The target was a YCII-related domain-containing protein from Pseudomonadota, and the sequence used may represent just one of its domains. The binder, a nanobody (VHH), addressed a largely helical site formed by two stretches far apart in the target's sequence.

Target sequence: MFVVLLTYTKPMDAVEAVRGIHREFLDRLYQQDILLASGPQIPKTGGVLIARGGRSKDELMDILREDPFYIQDMATYNIIEFDPVKHHAAIKDLL

Starting nanobody: EVQLVESGGGLVQAGGSLRLSCVASGIKVEKHLLAWYRQPPGNERDWVATIYRRSEHYADSVKGRFTVSRDNAKNTLYLQMNSLEPEDTATYYCWDIEHDIWGQGTLVTVSS

Backbone model:
């Protein structure tokens, strides 16, 4: 599984202009069964994506390079891969 | 060199309509993420609308009243503003986010 940490590198007024198109991109990843959850950090210094396993970190980064936030240099991406050795039974088939 | 030139602002009564234009050079409007912003008198700039490829997004305050579009042959971005309210009074700017280039702005004044 992956945790993707986005950190904004532009002011919020610039991020706001791209946010709708970024969310359209995320919708496509949900439709492809790549993402499990996503949302803004609290406080809103960036975002978090939770992605399914089954891809390498490099394959996931290649997908994320299509994100309008990446293309427009709105955020940096830190991809953390982990082995979910413990997990809630409800998500066992989503890992 | 990227340049953006806004036009079409003016004085209009509440409930009226205006169409703003932003003529671009040095970029292709069909290939770049472009946005409309506005700056009300004495306030900060607010995002209004964004267009990229086939996607359009709007601030909640203008949804259903404003429409962003482009004419690729004329390399021009448009903002159609309908049902104008006094709160829409502002200088309107187009912005090329990639190059961080702003136009000079066009003033819209909505009288009650």
């Amino acid at each position: 599984m992956f945790v993707v940490l986005l950190t904004y590198t532009k002011p919020m007024d610039a991020v706001e202009a791209v946010r709708g198109i970024h969310r359209e991109f995320l919708d496509r990843l949900y439709q492809q069964d790549i993402l499990l959850a996503s949302g803004p950090q609290i406080p809103k210094t960036g975002g978090v994506l939770i992605a399914r396993g089954g891809r390498s970190k490099d394959e996931l980064m290649d997908i994320l390079r299509e994100d309008p936030f990446y293309i427009q240099d709105m955020a940096t991406y830190n991809i953390i891969e982990f082995d979910p050795v413990k997990h809630h039974a409800a998500i066992k088939d989503l890992l | 060199e990227v340049q953006l030139v806004e036009s079409g602002g003016g004085l209009v009564q509440a409930g009226g309509s205006l169409r703003l234009s932003c003529v671009a050079s040095g970029i292709k409007v069909e290939k770049h993420l472009l946005a409309w912003y506005r700056q009300p008198p004495g306030n900060e700039r607010d995002w209004v609308a964004t267009i990229y490829r086939r996607s359009e997004h709007y601030a909640d305050s203008v949804k259903g009243r404003f429409t962003v579009s482009r004419d690729n042959a004329k390399n021009t971005l448009y903002l159609q503003m309908n049902s104008l309210e006094p709160e829409d009074t502002a200088t309107y700017y187009c912005w090329d986010i990639e190059h961080d280039i702003w136009g000079q702005g066009t003033l819209v004044t909505v009288s009650s």

All structures and binding effects described here were inferred by computation, and none was measured. Residues are numbered sequentially along each chain rather than by an antibody scheme.

In the starting model, the nanobody's CDR loops covered a nonpolar patch. Leu33 of CDR1 lay against target Val18, Ile21 and Gln72, while Trp95 and Ile97 of CDR3 met target Ala14 and Val18, respectively. In CDR2, Tyr52 rested on target Ile21, Thr50 hydrogen-bonded to the backbone of target Ala17, and Ser55 and His57 hydrogen-bonded to target Glu24. Framework residues Tyr37 and Trp47 between them reached target Asp13, Glu16 and Ala17. Each variant was made from the running best, initially this design, and replaced it only if superior.

The first variant, Tyr52Asn + Ile97Val, was predicted to weaken binding. Both replacements shrank side chains that had covered target Ile21 and Val18, and the variant could not be placed reliably on the target. Lost nonpolar contact was a plausible cause, though neither replacement could be singled out.

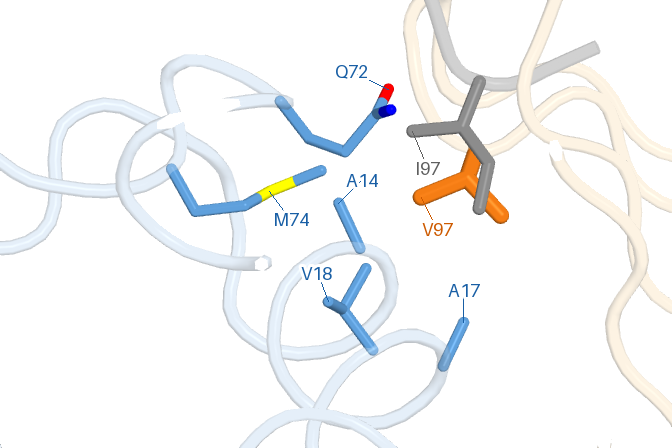
Ile97Val with target Ala14, Ala17, Val18, Gln72 and Met74, showing the old side chain in gray, the new one in orange and target residues in blue. Each close-up shows one of several predicted models, with close polar atoms joined by dashes; the text counts only contacts that most of the models share.

Thr50Asp, in CDR2, was inferior by the score. Threonine had offered target Ala17 both a hydrogen bond and close packing, and no dependable pose emerged with aspartate. A carboxylate is costly to bury and cannot donate a hydrogen bond, which may have mattered while position 50 lay against the target.

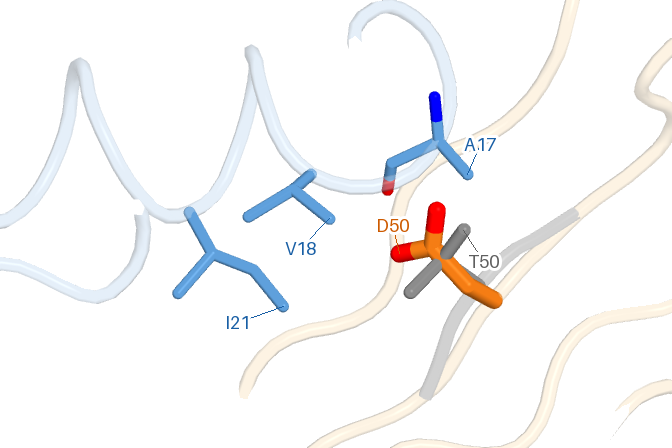
Thr50Asp, overlaid on the earlier design's pose, with target Ala17, Val18 and Ile21.

Combining Ser55Asn + Glu98Pro was predicted to weaken binding. Ser55 had bonded to target Glu24, whereas Glu98 in CDR3 had only grazed target Gln72. Asparagine might have misplaced that bond, or proline might have constrained the loop, but the modelled complex was too uncertain to tell.

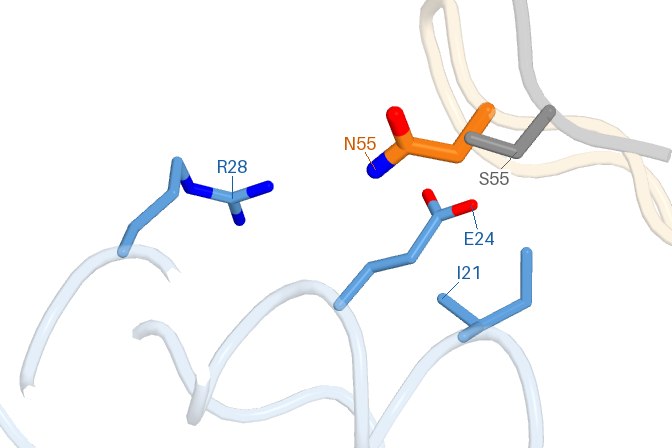
Ser55Asn with target Ile21, Glu24 and Arg28.

By the score, Tyr52Gln was inferior to the running best. It exchanged the aromatic ring on target Ile21 for a flexible polar amide, and the binding geometry became uncertain. As a single replacement, it suggested that position 52 benefited from a broad, largely nonpolar face.

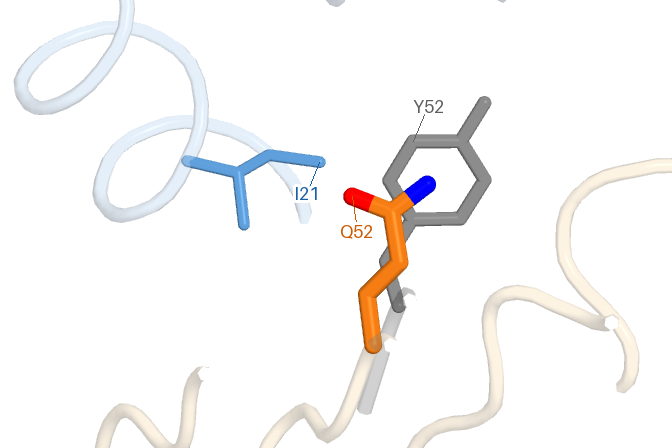
Tyr52Gln with target Ile21.

The pair Leu33Asn + Ile97Val was predicted to weaken binding. Both original residues had touched target Val18, with Leu33 also reaching Ile21 and Gln72. No trustworthy pose was obtained. An amide would be expected to suit this hydrophobic patch poorly, although its effect was not separated from that of the valine.

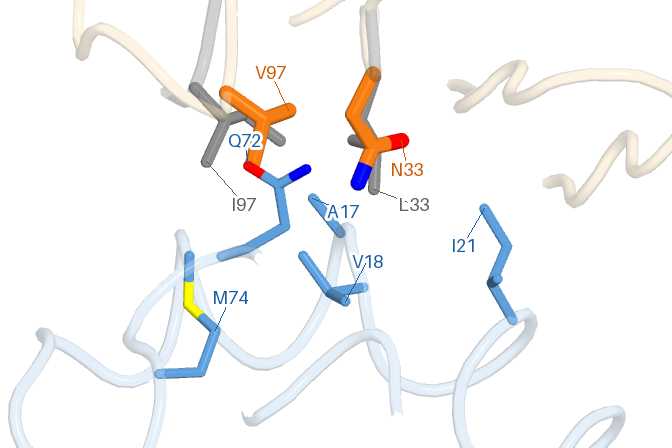
Leu33Asn + Ile97Val, overlaid on the earlier design's pose, with target Ala17, Val18, Ile21, Gln72 and Met74.

Tyr52Ile + Ser55Thr, both in CDR2, gave a variant inferior by the score. In principle it retained a nonpolar partner for target Ile21 and a hydroxyl for target Glu24, yet its contacts could not be established. Both new side chains branch close to the backbone, so shape may have mattered as well as chemical class.

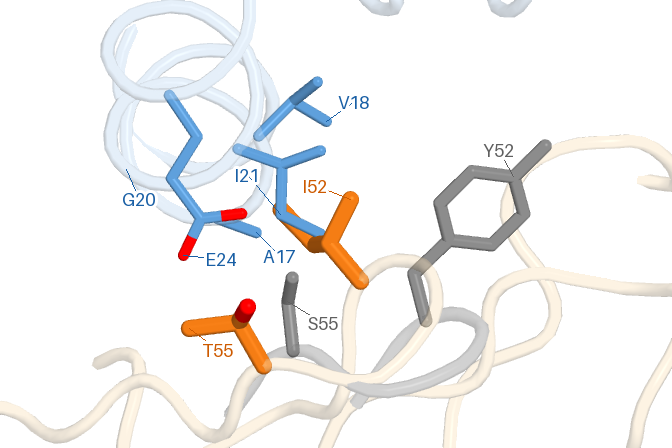
Tyr52Ile + Ser55Thr, overlaid on the earlier design's pose, with target Ala17, Val18, Gly20, Ile21 and Glu24.

Glu98Arg was predicted to strengthen binding, and this variant became the running best. Where glutamate had merely brushed target Gln72, arginine formed a salt bridge with target Asp73 and a hydrogen bond to the backbone of target Ile71. The gain probably came from replacing a negative charge near an acidic loop residue with a long, positively charged hydrogen-bond donor.

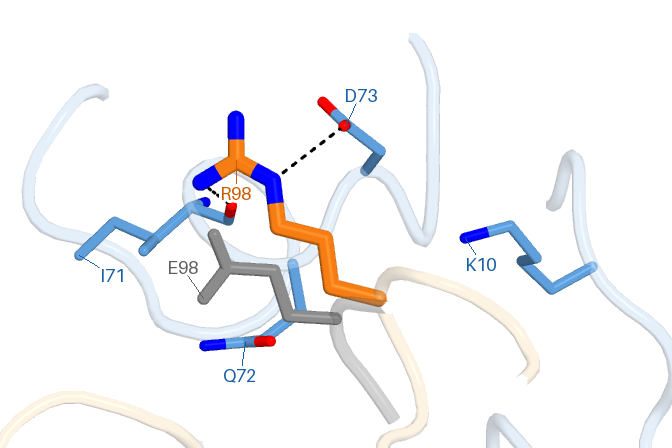
Glu98Arg with target Lys10, Ile71, Gln72 and Asp73.

Leu33Phe + Ile97Trp was far inferior by the score. Two aliphatic residues that converged on target Val18 became bulky aromatics, and the model offered no credible arrangement for the complex. Crowding was a reasonable inference, but either ring could have been responsible.

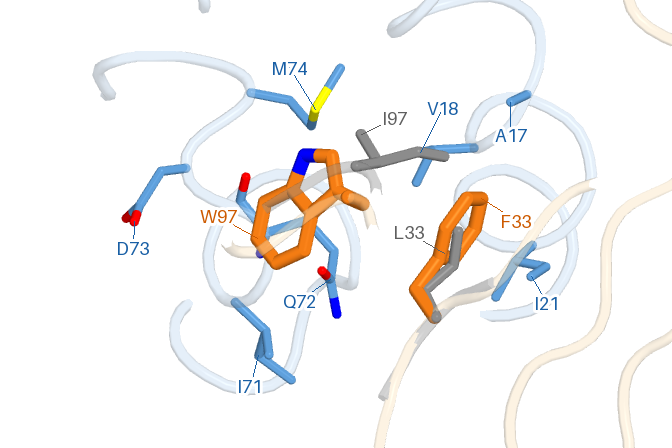
Leu33Phe + Ile97Trp, overlaid on the earlier design's pose, with target residues including Val18, Ile21, Gln72 and Met74.

Ser55Val was predicted to weaken binding greatly. Valine lacks the hydroxyl that had bonded to target Glu24 and would set a branched hydrocarbon beside the carboxylate. Although the pose was unresolved, the result agreed with the earlier asparagine and threonine variants in suggesting a preference for small, polar serine.

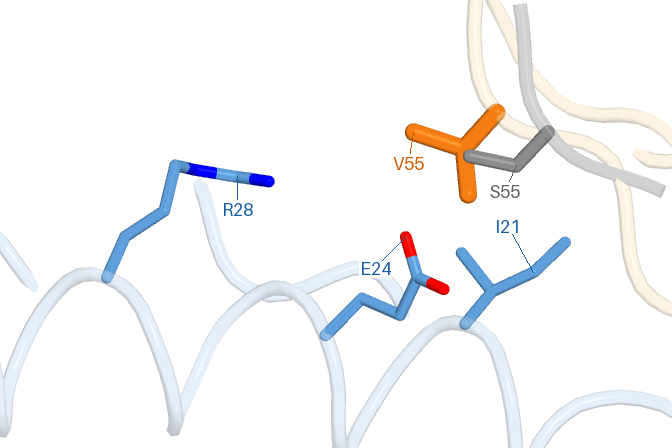
Ser55Val with target Ile21, Glu24 and Arg28.

With His57Tyr + Arg98Lys, the design was inferior by the score. His57 had lain along target Gly20, Ile21 and Glu24, bonding to the glutamate, and Arg98 had engaged target Ile71 and Asp73. Tyrosine is larger than histidine, and lysine keeps the charge of arginine with fewer hydrogen-bonding options. Without a reliable pose, either difference might have explained the loss.

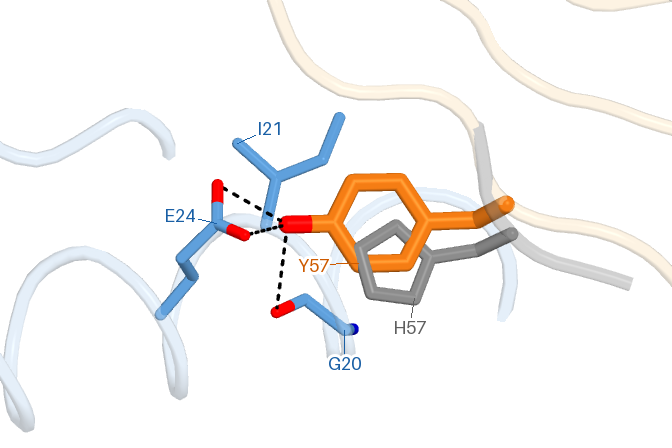
His57Tyr with target Gly20, Ile21 and Glu24.

His32Thr, in CDR1, was superior by the score and was carried forward. Neither residue made persistent contact with the target, so the contacts did not explain the gain. An indirect effect on the loop bearing Leu33 was possible.

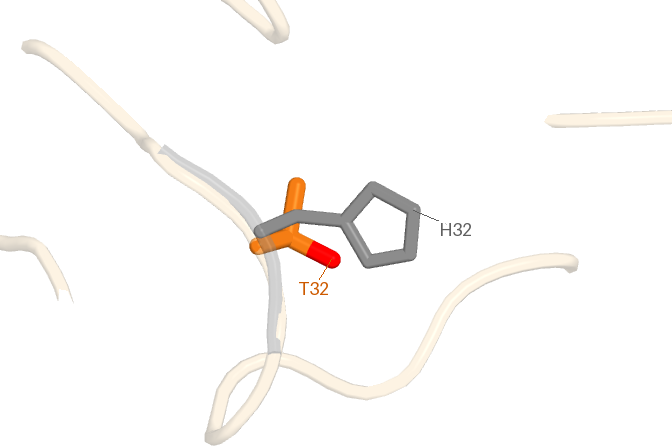
His32Thr, with no target residue near enough to be drawn.

The replacement Thr50Ile was predicted to weaken binding sharply. Isoleucine kept the branching of threonine but added bulk and removed the hydroxyl available to the backbone of target Ala17. No convincing pose remained. Together with the aspartate variant, this suggested that the interface, as then arranged, favored a small, neutral hydrogen-bonding residue here.

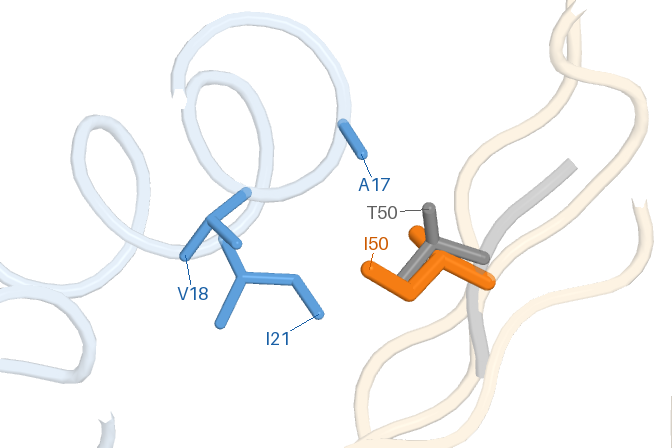
Thr50Ile with target Ala17, Val18 and Ile21.

By the score, Leu33Ile + Ser55Asp was far inferior. The first replacement moved the branch point of a side chain fitted against target Val18, Ile21 and Gln72, and the second turned a hydrogen-bond partner of target Glu24 into a like charge. Repulsion and poorer packing were both plausible, but the pose was too doubtful to distinguish them.

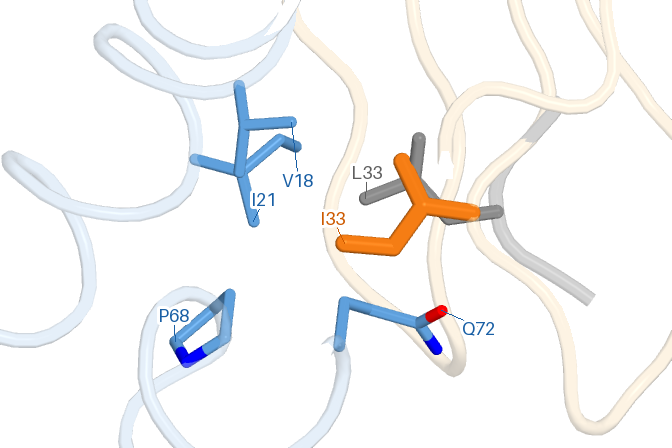
Leu33Ile with target Val18, Ile21, Pro68 and Gln72.

Tyr52Trp + Ile97Val was predicted to strengthen binding, and both replacements entered the running best. Trp52 kept the contact with target Ile21 and extended to Ile71, spanning the two stretches of the site. Ile97 had by then rested on target Val18 and Met74, whereas Val97 met Ala14 and Ala17. Elsewhere, binder Ser55 gained contact with target Ile21 as Leu33 lost it, and binder Tyr37 left target Ala17.

The larger ring was an attractive explanation, since asparagine, glutamine and isoleucine at position 52 had all appeared in inferior variants, as had Val97 with other partners. Neither replacement was tested alone, however, so the gain belonged to the pair.

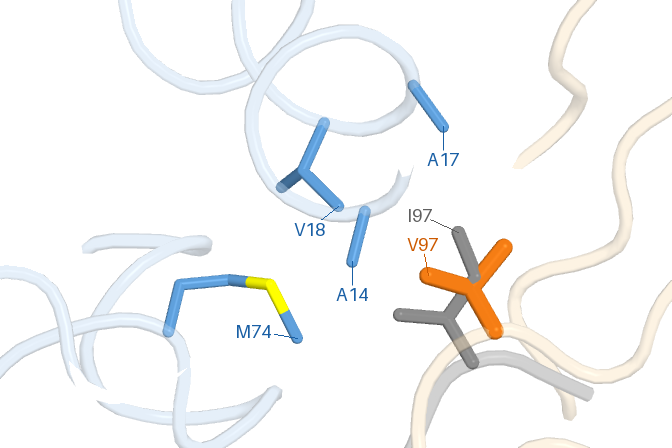
Ile97Val with target Ala14, Ala17, Val18 and Met74.

Ala35Leu + Arg54Glu proved far inferior by the score. In CDR1, Leu35 pressed against target Ala17, which alanine had scarcely reached, while position 54 in CDR2 had no stable contact before or after. Binder Leu33 regained target Ile21, Trp52 reached target Gln72, and Arg53 formed a salt bridge with target Glu66. However, framework Tyr37 lost its packing against target Asp13, and Trp47 parted from target Glu16 and Ala17. Those losses or the charge reversal may have outweighed the gains, but the contacts did not clearly account for so large a decline.

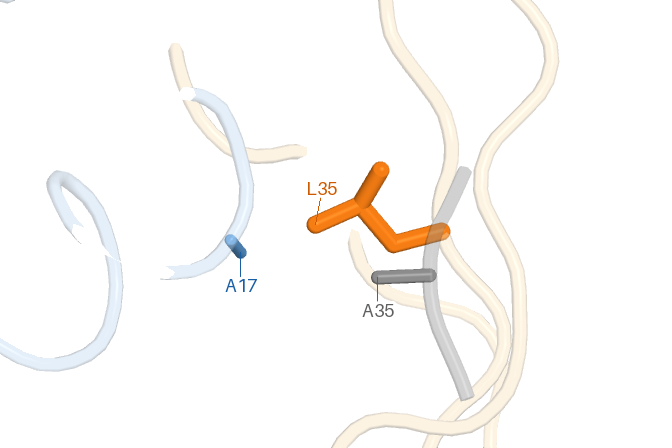
Ala35Leu with target Ala17.

Ala35Leu + Thr50Asp was predicted to strengthen binding and became the running best. Leu35 only skimmed target Ala17, and Asp50 gave up the hydrogen bond and packing that threonine had made there. Binder Tyr37 lost its bond and packing with target Asp13, and Trp47 lost target Glu16. In exchange, binder Lys31 and Leu33 formed backbone hydrogen bonds to target Gln72, and Leu33 recovered target Ile21.

The nanobody thus appeared to have shifted its support from the framework toward CDR1. With position 50 no longer held against the target, its carboxylate may have escaped burial, which would reconcile this outcome with that of Thr50Asp alone. Each replacement had previously appeared in an inferior variant, so their value seemed to depend on context.

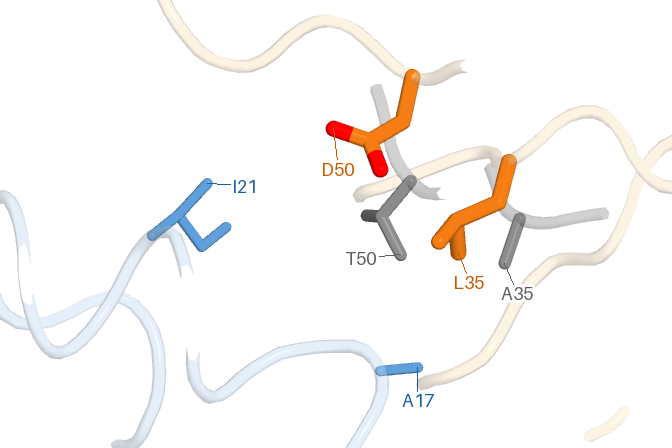
Ala35Leu + Thr50Asp with target Ala17 and Ile21.

The variant His57Ile + Arg98Lys was far inferior by the score. Ile57 lay against target Gly20, Ile21 and Glu24 but could not reproduce the hydrogen bond from histidine to Glu24. Lys98 preserved the contacts that arginine then made with target Gln72 and Asp73, including the salt bridge. Binder Leu35 settled onto target Ala17, while Lys31 lost its backbone bond to target Gln72. The missing hydrogen bonds offered a likely explanation, although lysine, present in both inferior variants involving position 57, could not be cleared.

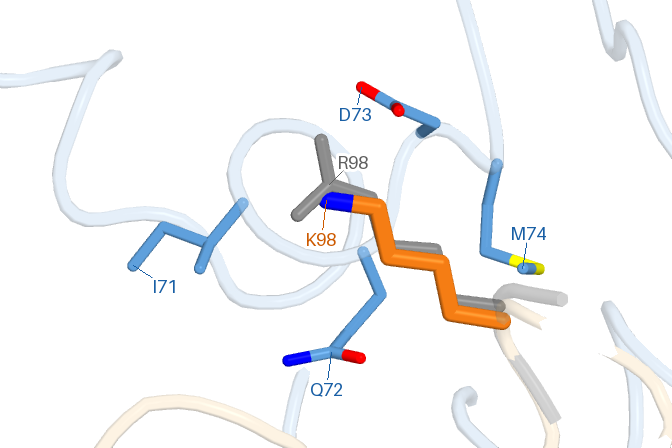
Arg98Lys with target Ile71, Gln72, Asp73 and Met74.

Leu33Val was predicted to weaken binding greatly. Valine maintained the backbone hydrogen bond and packing with target Gln72 but no longer reached target Val18 or Ile21. This isolated replacement suggested that the extra length of leucine was needed to engage both stretches of the site at once.

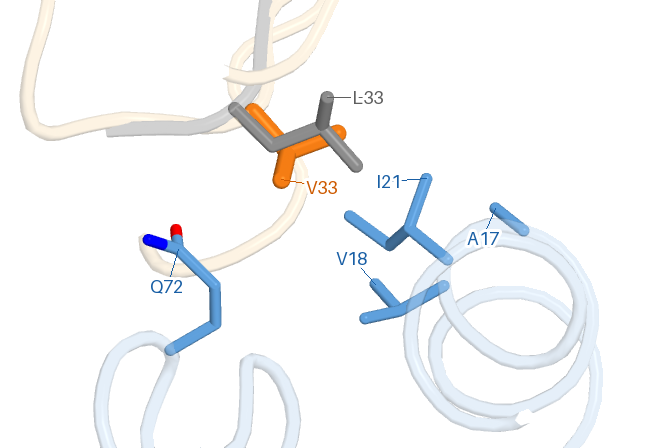
Leu33Val with target Ala17, Val18, Ile21 and Gln72.

The best design overall therefore carried His32Thr + Ala35Leu + Thr50Asp + Tyr52Trp + Ile97Val + Glu98Arg. It was far superior to the starting nanobody by the score, and its interface was predicted with confidence.

Final nanobody: EVQLVESGGGLVQAGGSLRLSCVASGIKVEKTLLLWYRQPPGNERDWVADIWRRSEHYADSVKGRFTVSRDNAKNTLYLQMNSLEPEDTATYYCWDVRHDIWGQGTLVTVSS

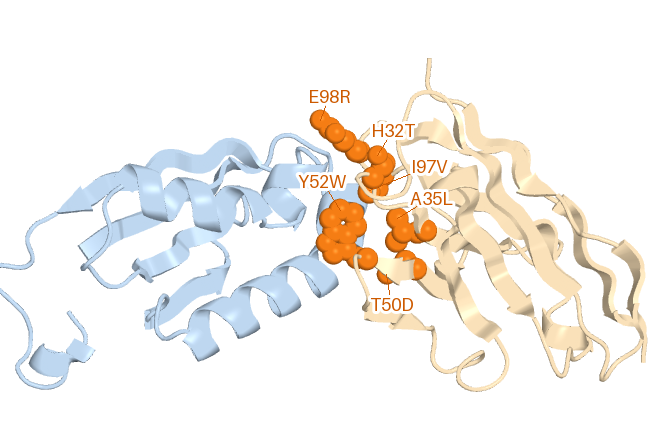
The whole final complex, with the target in pale blue, the nanobody in pale orange and side chains differing from the start as orange spheres.

Taken together, the predictions favored a binder with closely fitted nonpolar side chains across both stretches of the site. Leucine at position 33 joined target Val18 and Ile21 to Gln72, and a large aromatic residue at position 52 covered target Ile21, Pro68, Ile71 and Gln72. Trp95, which was never varied, lay over target Asp13, Ala14 and Ala17, while the compact Val97 met target Ala14 and Val18 in the final model. Around this core, the favored polar partners were histidine at 57 for target Glu24, arginine at 98 for target Asp73, the unvaried Arg53 for target Glu66, and the backbone of positions 31 and 33 for target Gln72.

The predictions argued against shortening Leu33, removing the ring at position 52, replacing Ser55 or leaving an acidic residue at 98. Less directly, they also disfavored other replacements at 33 and 57, including paired aromatics at 33 and 97. At position 50, isoleucine was strongly disfavored, and aspartate was favored only alongside Leu35, in an arrangement where it had no lasting contact with the target.